Student: The target is a helix-turn-helix domain-containing protein from Streptomyces: MEEQAFNTAVAGLIREARKRAGVTQVYLGRRAGLSRGSIANIEAGTQVPPLYRLALIALALNVQPAELLPPLQPDEAADLPARHAADVAAVWAQASKMRGDHGEG

The starting binder is a nanobody: QVQLVESGGGLVQSGDSLRLSCTASGRTSSIRVMGWYRQAPGKRRELVADIYRPGVTIYADSVKGRFTISRDNTKDTVYLQMNSLKPEDTAVYYCNARGQSAMENYWGKGTQVTVSS

Co-folded model of the target and the binder:
Amino acid sequence: MEEQAFNTAVAGLIREARKRAGVTQVYLGRRAGLSRGSIANIEAGTQVPPLYRLALIALALNVQPAELLPPLQPDEAADLPARHAADVAAVWAQASKMRGDHGEG
Amino acid sequence: QVQLVESGGGLVQSGDSLRLSCTASGRTSSIRVMGWYRQAPGKRRELVADIYRPGVTIYADSVKGRFTISRDNTKDTVYLQMNSLKPEDTAVYYCNARGQSAMENYWGKGTQVTVSS
């Protein structure tokens, strides 16, 4: 999944969760420590929420943070172009062994 | 376990339409997203379209405006309406379903779509 498609999905998932909760962007911003404008940009996919703000958004919307994220595609990770393969391999190795020891591009 | 069954593939001419269907069965309550991937000979499998449980849809740039994904929530069935088909859309189309765990990743057997000039 390309980064732009990922961010668009997150934006849509947040917006749909807010609509289901029946709350305004102003209210959600207040609960997440963000301006209404930031919530609008996040829901439009033009601003990416910091990780902690995503957690506060999820809390305010009465959902788990994972419900606001696209599920991973493990086969996609195996198919990544060489330019990303080292980064993905490092993440998987660290997750498996709880050790990371790489700096590469 | 989840099983996915695709249907609707075939041979059509450039400019024609096709509609693919995929029905999920088994323990489908854990599924968060269903979608379509395609793979042409000698190429990587690529996302075509996803539909998330809340109804959010995502499309590959190459199919935006021509393809539409939809879902019948009462039947665990997703559809891919493919309009204005081009020879470059020729591929095996796979239904995919993903759950909350990365290990909840299910694939159909695929259906061939061939678009002739």
């Amino acid at each position: 999944m390309e980064e732009q498609a990922f961010n668009t999905a997150v934006a849509g998932l947040i917006r749909e969760a807010r609509k289901r909760a029946g709350v305004t962007q102003v209210y959600l911003g207040r609960r997440a420590g963000l301006s209404r404008g930031s919530i609008a940009n996040i829901e439009a996919g033009t601003q990416v929420p910091p990780l902690y703000r995503l957690a506060l958004i999820a809390l305010a919307l009465n959902v788990q943070p994972a419900e606001l994220l696209p599920p991973l595609q493990p086969d996609e990770a195996a198919d990544l172009p060489a330019r990303h393969a080292a980064d993905v391999a490092a993440v998987w190795a660290q997750a498996s062994k709880m050790r990371g020891d790489h700096g590469e591009g | 376990q989840v099983q996915l069954v695709e249907s609707g593939g075939g041979l059509v001419q450039s400019g024609d339409s096709l509609r693919l269907s995929c029905t999920a069965s088994g323990r489908t309550s854990s599924i968060r997203v269903m979608g379509w991937y395609r793979q042409a000979p000698g190429k990587r499998r690529e996302l075509v379209a996803d539909i998330y449980r809340p109804g959010v849809t995502i499309y590959a740039d190459s199919v935006k405006g021509r393809f539409t994904i939809s879902r019948d929530n009462t039947k665990d069935t997703v559809y891919l309406q493919m309009n204005s088909l081009k020879p470059e859309d020729t591929a095996v189309y796979y239904c995919n379903a993903r759950g909350q765990s990365a290990m909840e990743n299910y694939w159909g057997k695929g259906t061939q779509v061939t678009v002739s000039s």

Where do they meet?

Tutor: Every structure and ranking here comes from prediction, not from experiment. With each chain numbered sequentially, the binder's CDR2 lies against a target helix that includes Ala9, Gly12 and Leu13. CDR1, CDR3 and some framework residues meet the target stretch from Ala66 to Asp79, especially the loop bearing Pro71 and Gln73.

Student: What happens on mutating the binder's Ala102 to Ile?

Tutor: The variant ranks better and becomes the parent for further mutations. In CDR3, alanine only grazes target Pro74, whereas isoleucine packs against it. That nonpolar contact probably outweighs two losses: binder Tyr37's hydrogen bond to target Gln73, and binder Arg98's packing on target Pro71.

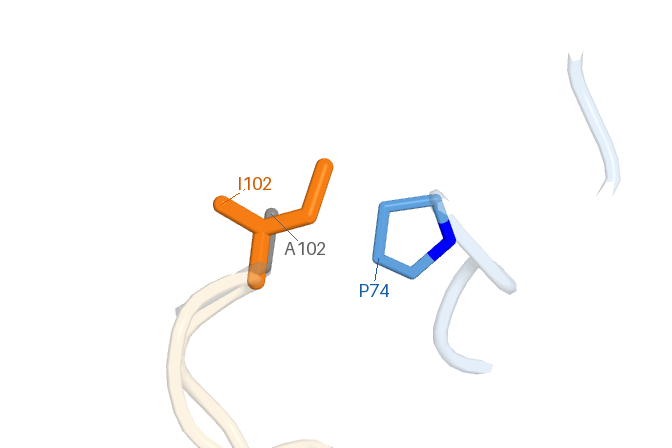
Ala102 to Ile beside target Pro74, with the old side chain gray, the new one orange and the target blue. Only one of the repeated predictions is pictured each time, with dashes for its possible hydrogen bonds; some don't hold up in repeat predictions, and the text doesn't count them.

Student: What about Arg32 to Leu, Arg98 to Leu and Gly99 to Gln?

Tutor: Far worse, so the parent stays. Its Arg32, in CDR1, hydrogen-bonds to the target backbone at Ala66 and Leu69, and its Arg98, in CDR3, at Pro71, which binder Gly99 just brushes. Leucine side chains cannot make those bonds, a possible cause, but the variant has no reliable placement to inspect.

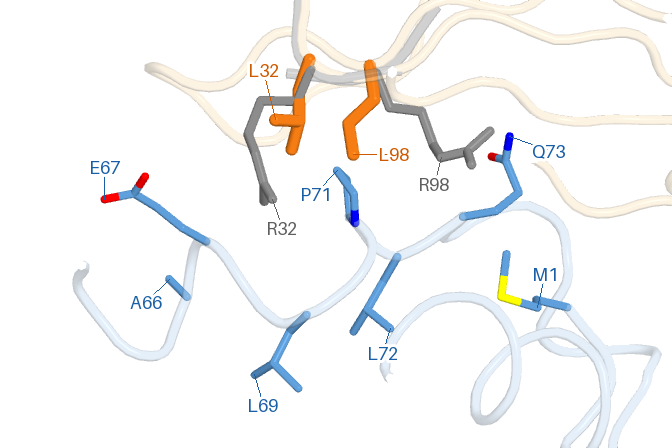
Arg32 to Leu and Arg98 to Leu, overlaid on the parent's pose near target Ala66, Leu69 and Pro71.

Student: And Arg32 to Phe, Gln100 to His and Glu104 to Asp?

Tutor: This ranks better and is the new parent. Phe32 trades arginine's backbone bonds for packing against target Leu13, Glu67 and Pro71. In CDR3, where Gln100 had no lasting contact, His100 takes over the bonds to target Ala66 and Leu69 and rests against Ala66 and Pro71. Binder residue 104 has no consistent contact either way, and Val56 loses target Glu16. The two rings seem to divide the work, though no single mutation can be credited.

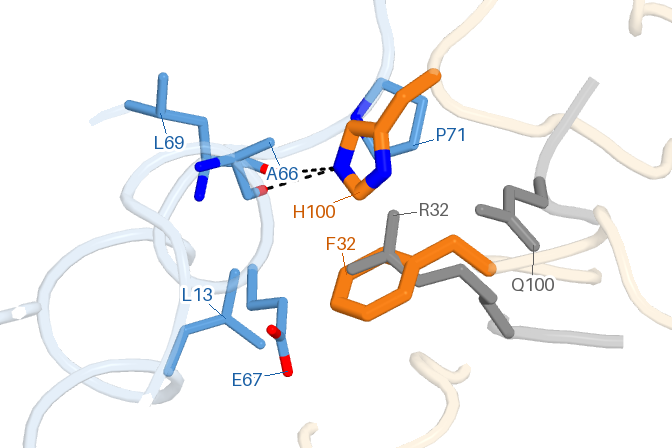
Arg32 to Phe and Gln100 to His with target Leu13, Ala66, Glu67, Leu69 and Pro71.

Student: How does Phe32 to Ser fare?

Tutor: It ranks far worse. Serine hardly reaches target Pro71 and gives up Leu13 and Glu67, while binder His100 loses its bond to target Leu69. This suggests that the phenyl ring both covers a nonpolar patch and steadies the histidine.

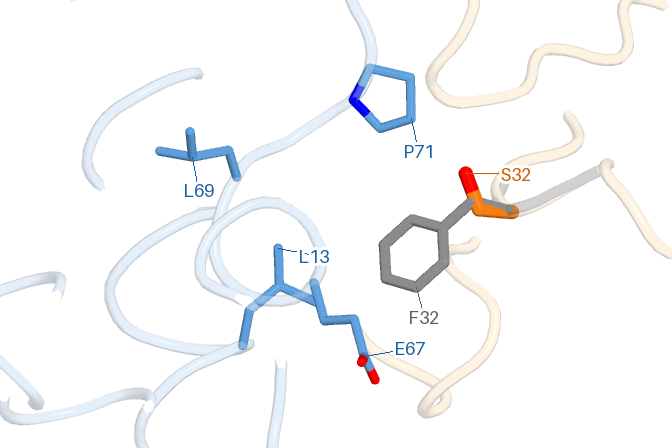
Phe32 to Ser among target Leu13, Glu67, Leu69 and Pro71.

Student: Val56 to Gln, in CDR2?

Tutor: That also ranks far worse. Valine sits against target Gly12 and Leu13; glutamine keeps Gly12 but replaces the Leu13 packing with a backbone hydrogen bond. Binder Pro54 gains contact with target Arg20, and binder Ile58 loses target Thr8. This helix face apparently prefers a compact nonpolar partner.

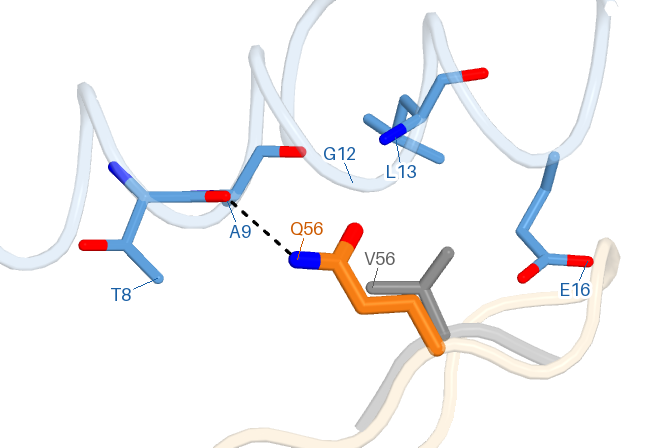
Val56 to Gln beside target Gly12, Leu13 and Glu16.

Student: Suppose we combine Phe32 to Leu, Pro54 to Asp and Asn105 to Ala.

Tutor: The result is far worse, with no dependable pose. In the parent, Phe32 and Pro54 both touch target Leu13, while Asn105 in CDR3 hydrogen-bonds to target Gln73 and Asp75 and lies against Pro74. Removing those bonds or putting a charge beside leucine could each hurt.

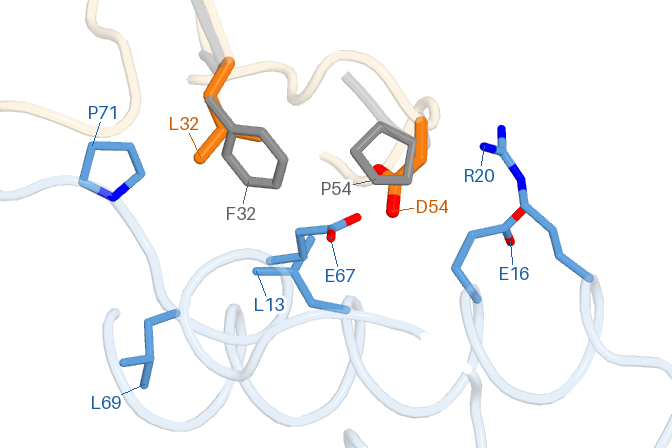
Phe32 to Leu and Pro54 to Asp, overlaid on the parent's pose near target Leu13, Glu16 and Pro71.

Student: What of Val56 to Arg, His100 to Tyr and Ile102 to Met?

Tutor: Together they rank far worse, and the binder's position is uncertain. Arginine brings bulk and charge toward target Gly12 and Leu13, tyrosine may be too long for histidine's backbone bonds, and flexible methionine replaces isoleucine at target Pro74. Any of these might contribute.

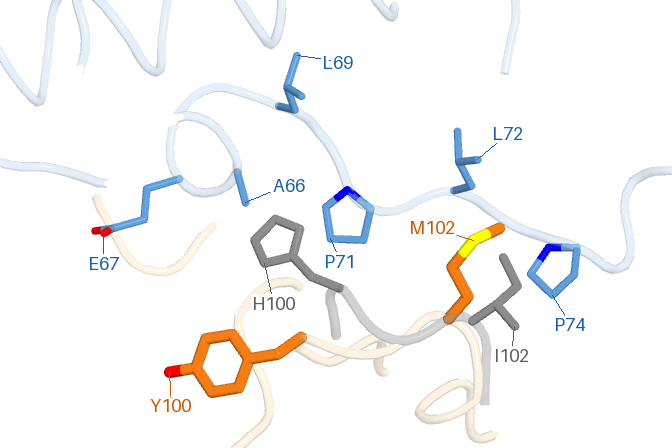
His100 to Tyr and Ile102 to Met, overlaid on the parent's pose near target Ala66, Leu69 and Pro74.

Student: And Pro54 to Gln alone?

Tutor: It ranks worse. Both residues contact target Leu13, so the contacts don't explain it. Proline's rigidity may help shape CDR2.

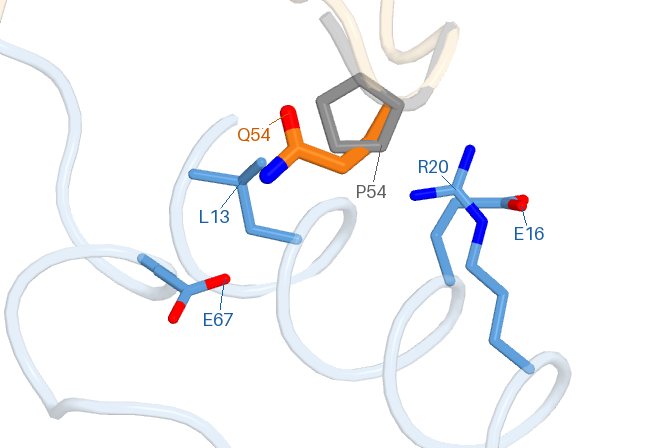
Pro54 to Gln near target Leu13, Glu16 and Arg20, with the parent overlaid on the new pose.

Student: How about Phe32 to His, His100 to Gln and Met103 to Phe?

Tutor: Far worse than the parent. His32 only skims target Pro71, and Gln100 holds target Ala66 but loses Leu69 and Pro71. In CDR3, Phe103 packs against target Ala95 and Arg99, where methionine merely grazed Arg99, but that apparently cannot offset the losses.

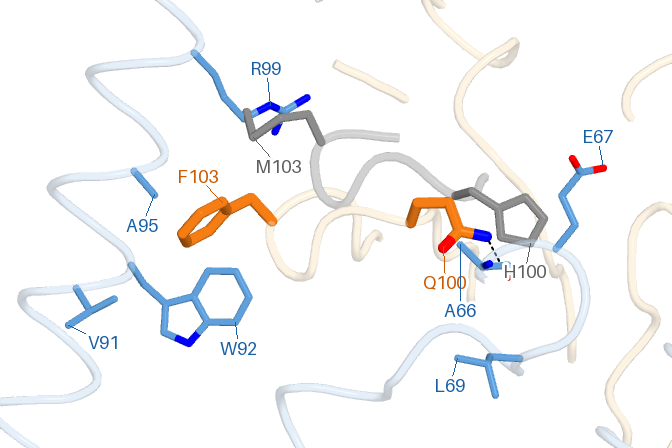
His100 to Gln and Met103 to Phe with target Ala66, Leu69, Ala95 and Arg99.

Student: What does Arg98 to Thr do?

Tutor: The variant ranks worse. Threonine touches target Pro71 and Gln73 but lacks arginine's bond to the Pro71 backbone, and the pose shifts. Binder Tyr37 regains its bond to target Gln73, but binder Asn105 and Trp107 lose their hold on that residue, and Tyr52 leaves target Pro71. Arginine's long reach probably anchors the arrangement.

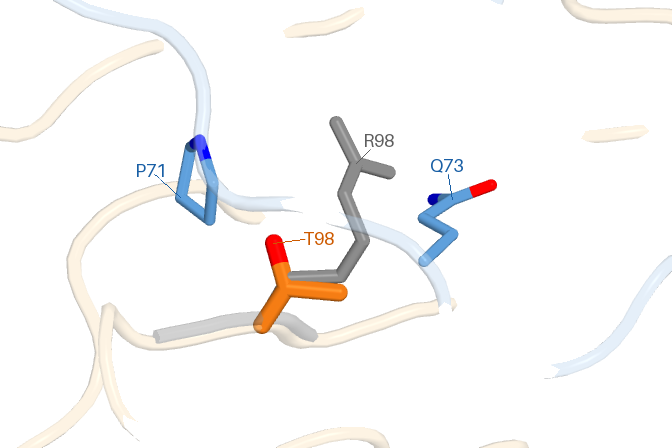
Arg98 to Thr near target Pro71 and Gln73, with the parent overlaid on the new pose.

Student: Phe32 to Tyr, His100 to Glu and Ile102 to Glu?

Tutor: These rank far worse and yield no trustworthy pose. Glutamate cannot donate hydrogen bonds as histidine can, and is a poor substitute for isoleucine against target Pro74. Tyrosine adds a hydroxyl near a largely nonpolar patch. Which matters most is unresolved.

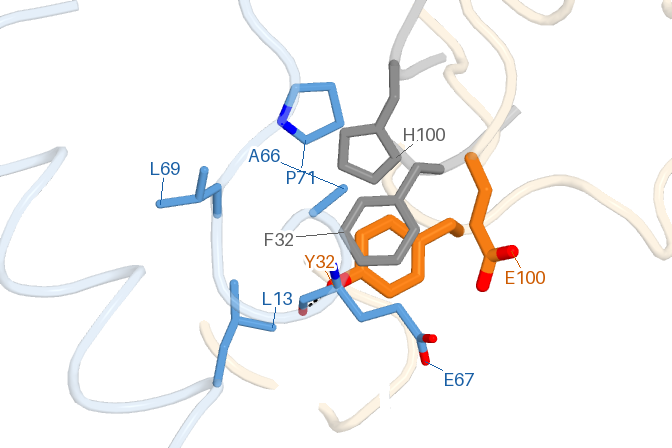
Phe32 to Tyr and His100 to Glu with target Leu13, Ala66, Glu67 and Leu69.

Student: What about Val56 to Trp, His100 to Phe and Asn105 to Tyr?

Tutor: The ranking is far worse, and the docking is unclear. Tryptophan may crowd the target helix at Gly12, phenylalanine lacks histidine's bonding nitrogens, and tyrosine may not reproduce asparagine's bonds to target Gln73 and Asp75.

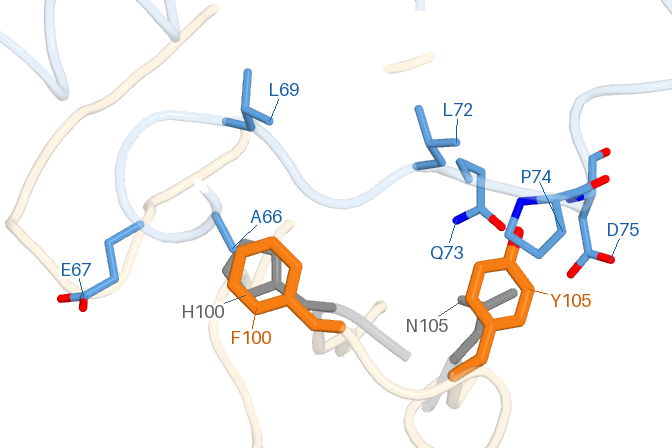
His100 to Phe and Asn105 to Tyr, overlaid on the parent's pose near target Ala66, Leu69, Gln73 and Asp75.

Student: And Phe32 to Ile, Arg98 to Thr and Gly99 to Ile?

Tutor: Again far worse, without a convincing placement. All three parent residues meet target Pro71, the glycine only faintly. Thr98 already ranks worse alone; losing the ring and replacing a flexible glycine may add to the cost.

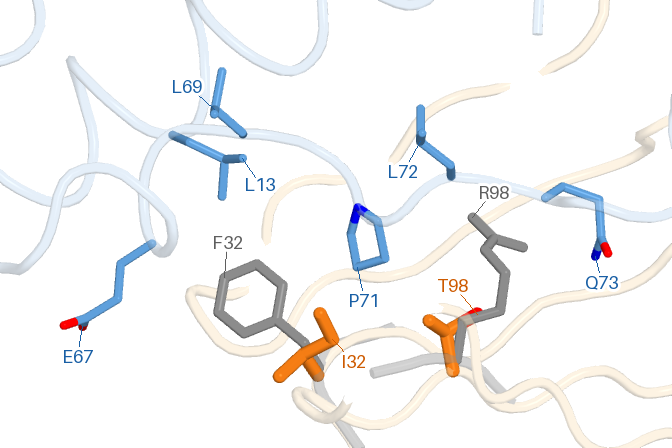
Phe32 to Ile and Arg98 to Thr, overlaid on the parent's pose near target Leu13, Pro71 and Gln73.

Student: How do Val56 to Glu, Arg98 to Met and Met103 to Asp fare?

Tutor: They rank far worse, and the new contacts cannot be read with confidence. Plausibly, glutamate suits target Leu13 poorly and methionine forfeits the bond to target Pro71. Any attraction between the aspartate and target Arg99 fails to rescue the variant.

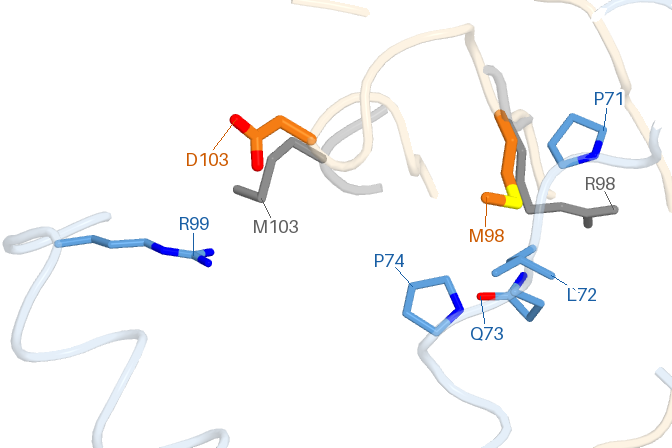
Arg98 to Met and Met103 to Asp, overlaid on the parent's pose near target Pro71, Gln73 and Arg99.

Student: Phe32 to Lys, Val33 to Arg and Pro54 to Arg?

Tutor: This combination ranks far worse, with no settled pose. The parent's Phe32, Val33 and Pro54 together cover target Leu13 and Pro71, and long, charged side chains probably match that nonpolar surface badly.

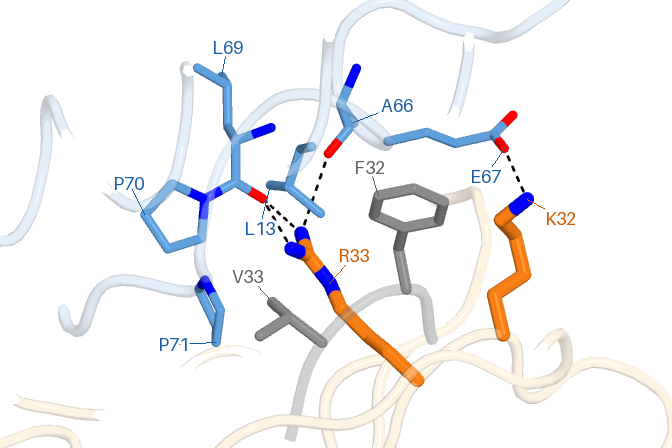
Val33 to Arg and Phe32 to Lys with target Leu13, Glu67, Pro70 and Pro71.

Student: What about Thr28 to Ile, Val33 to Ala and Ile58 to Leu?

Tutor: It ranks better, and all three are kept. In CDR1, residue 28 makes no lasting contact before or after, and Ala33 retains valine's contact with target Pro71. In CDR2, Leu58 lies against target Met1, Ala5 and Thr8, where isoleucine met Thr8 and Ala9, and binder Val56 regains target Glu16. Broader coverage of the helix may explain the gain, but no mutation is tested alone.

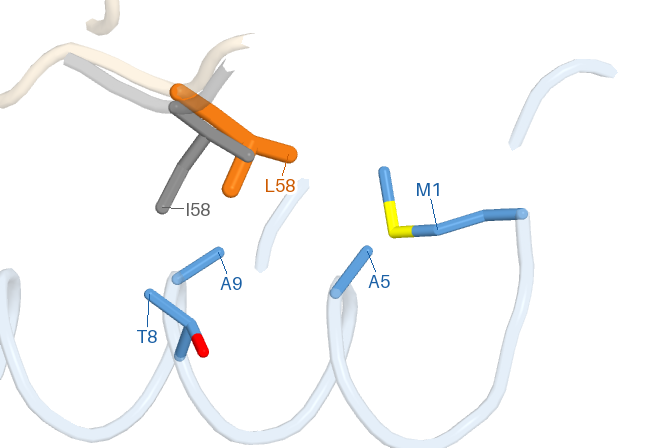
Ile58 to Leu beside target Met1, Ala5, Thr8 and Ala9.

Student: Which design is best overall?

Tutor: That one, which ranks far better than the start and has a confidently predicted interface. It carries Thr28 to Ile, Arg32 to Phe, Val33 to Ala, Ile58 to Leu, Gln100 to His, Ala102 to Ile and Glu104 to Asp.

Its sequence is: QVQLVESGGGLVQSGDSLRLSCTASGRISSIFAMGWYRQAPGKRRELVADIYRPGVTLYADSVKGRFTISRDNTKDTVYLQMNSLKPEDTAVYYCNARGHSIMDNYWGKGTQVTVSS

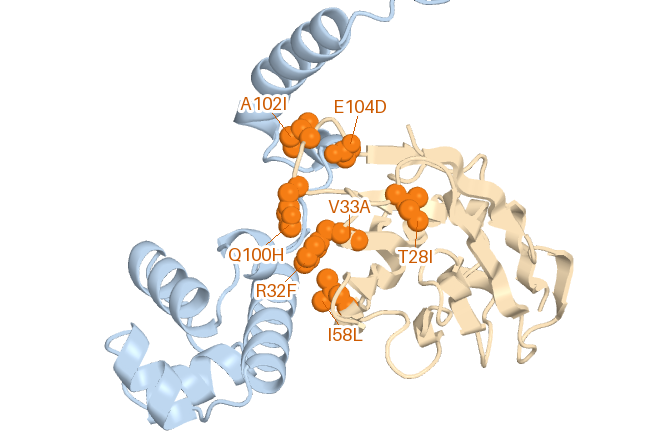
The final complex, with the target pale blue, the binder pale orange and side chains that differ from the start as orange spheres.

Student: So what does this target want from a binder?

Tutor: The predictions favor nonpolar cover for target Leu13 and Pro71, supplied by the binder's aromatic Phe32 and Tyr52, small Ala33 and rigid Pro54. They also favor aliphatic side chains nearby: binder Val56 and Leu58 along the target helix, and Ile102 against target Pro74.

Around that packing, they favor well-placed hydrogen bonds. Binder His100 reaches the target backbone at Ala66 and Leu69, and binder Arg98 reaches it at Pro71 and Leu72. The binder's Asn96, Asn105 and Trp107 between them engage target Gln73 and Asp75.

They argue against a small polar residue at binder position 32, glutamine at 54 or 56, and shortening Arg98 to threonine. Adding charge over the nonpolar patch or replacing His100 also looks unfavorable, though that evidence comes only from combined mutations.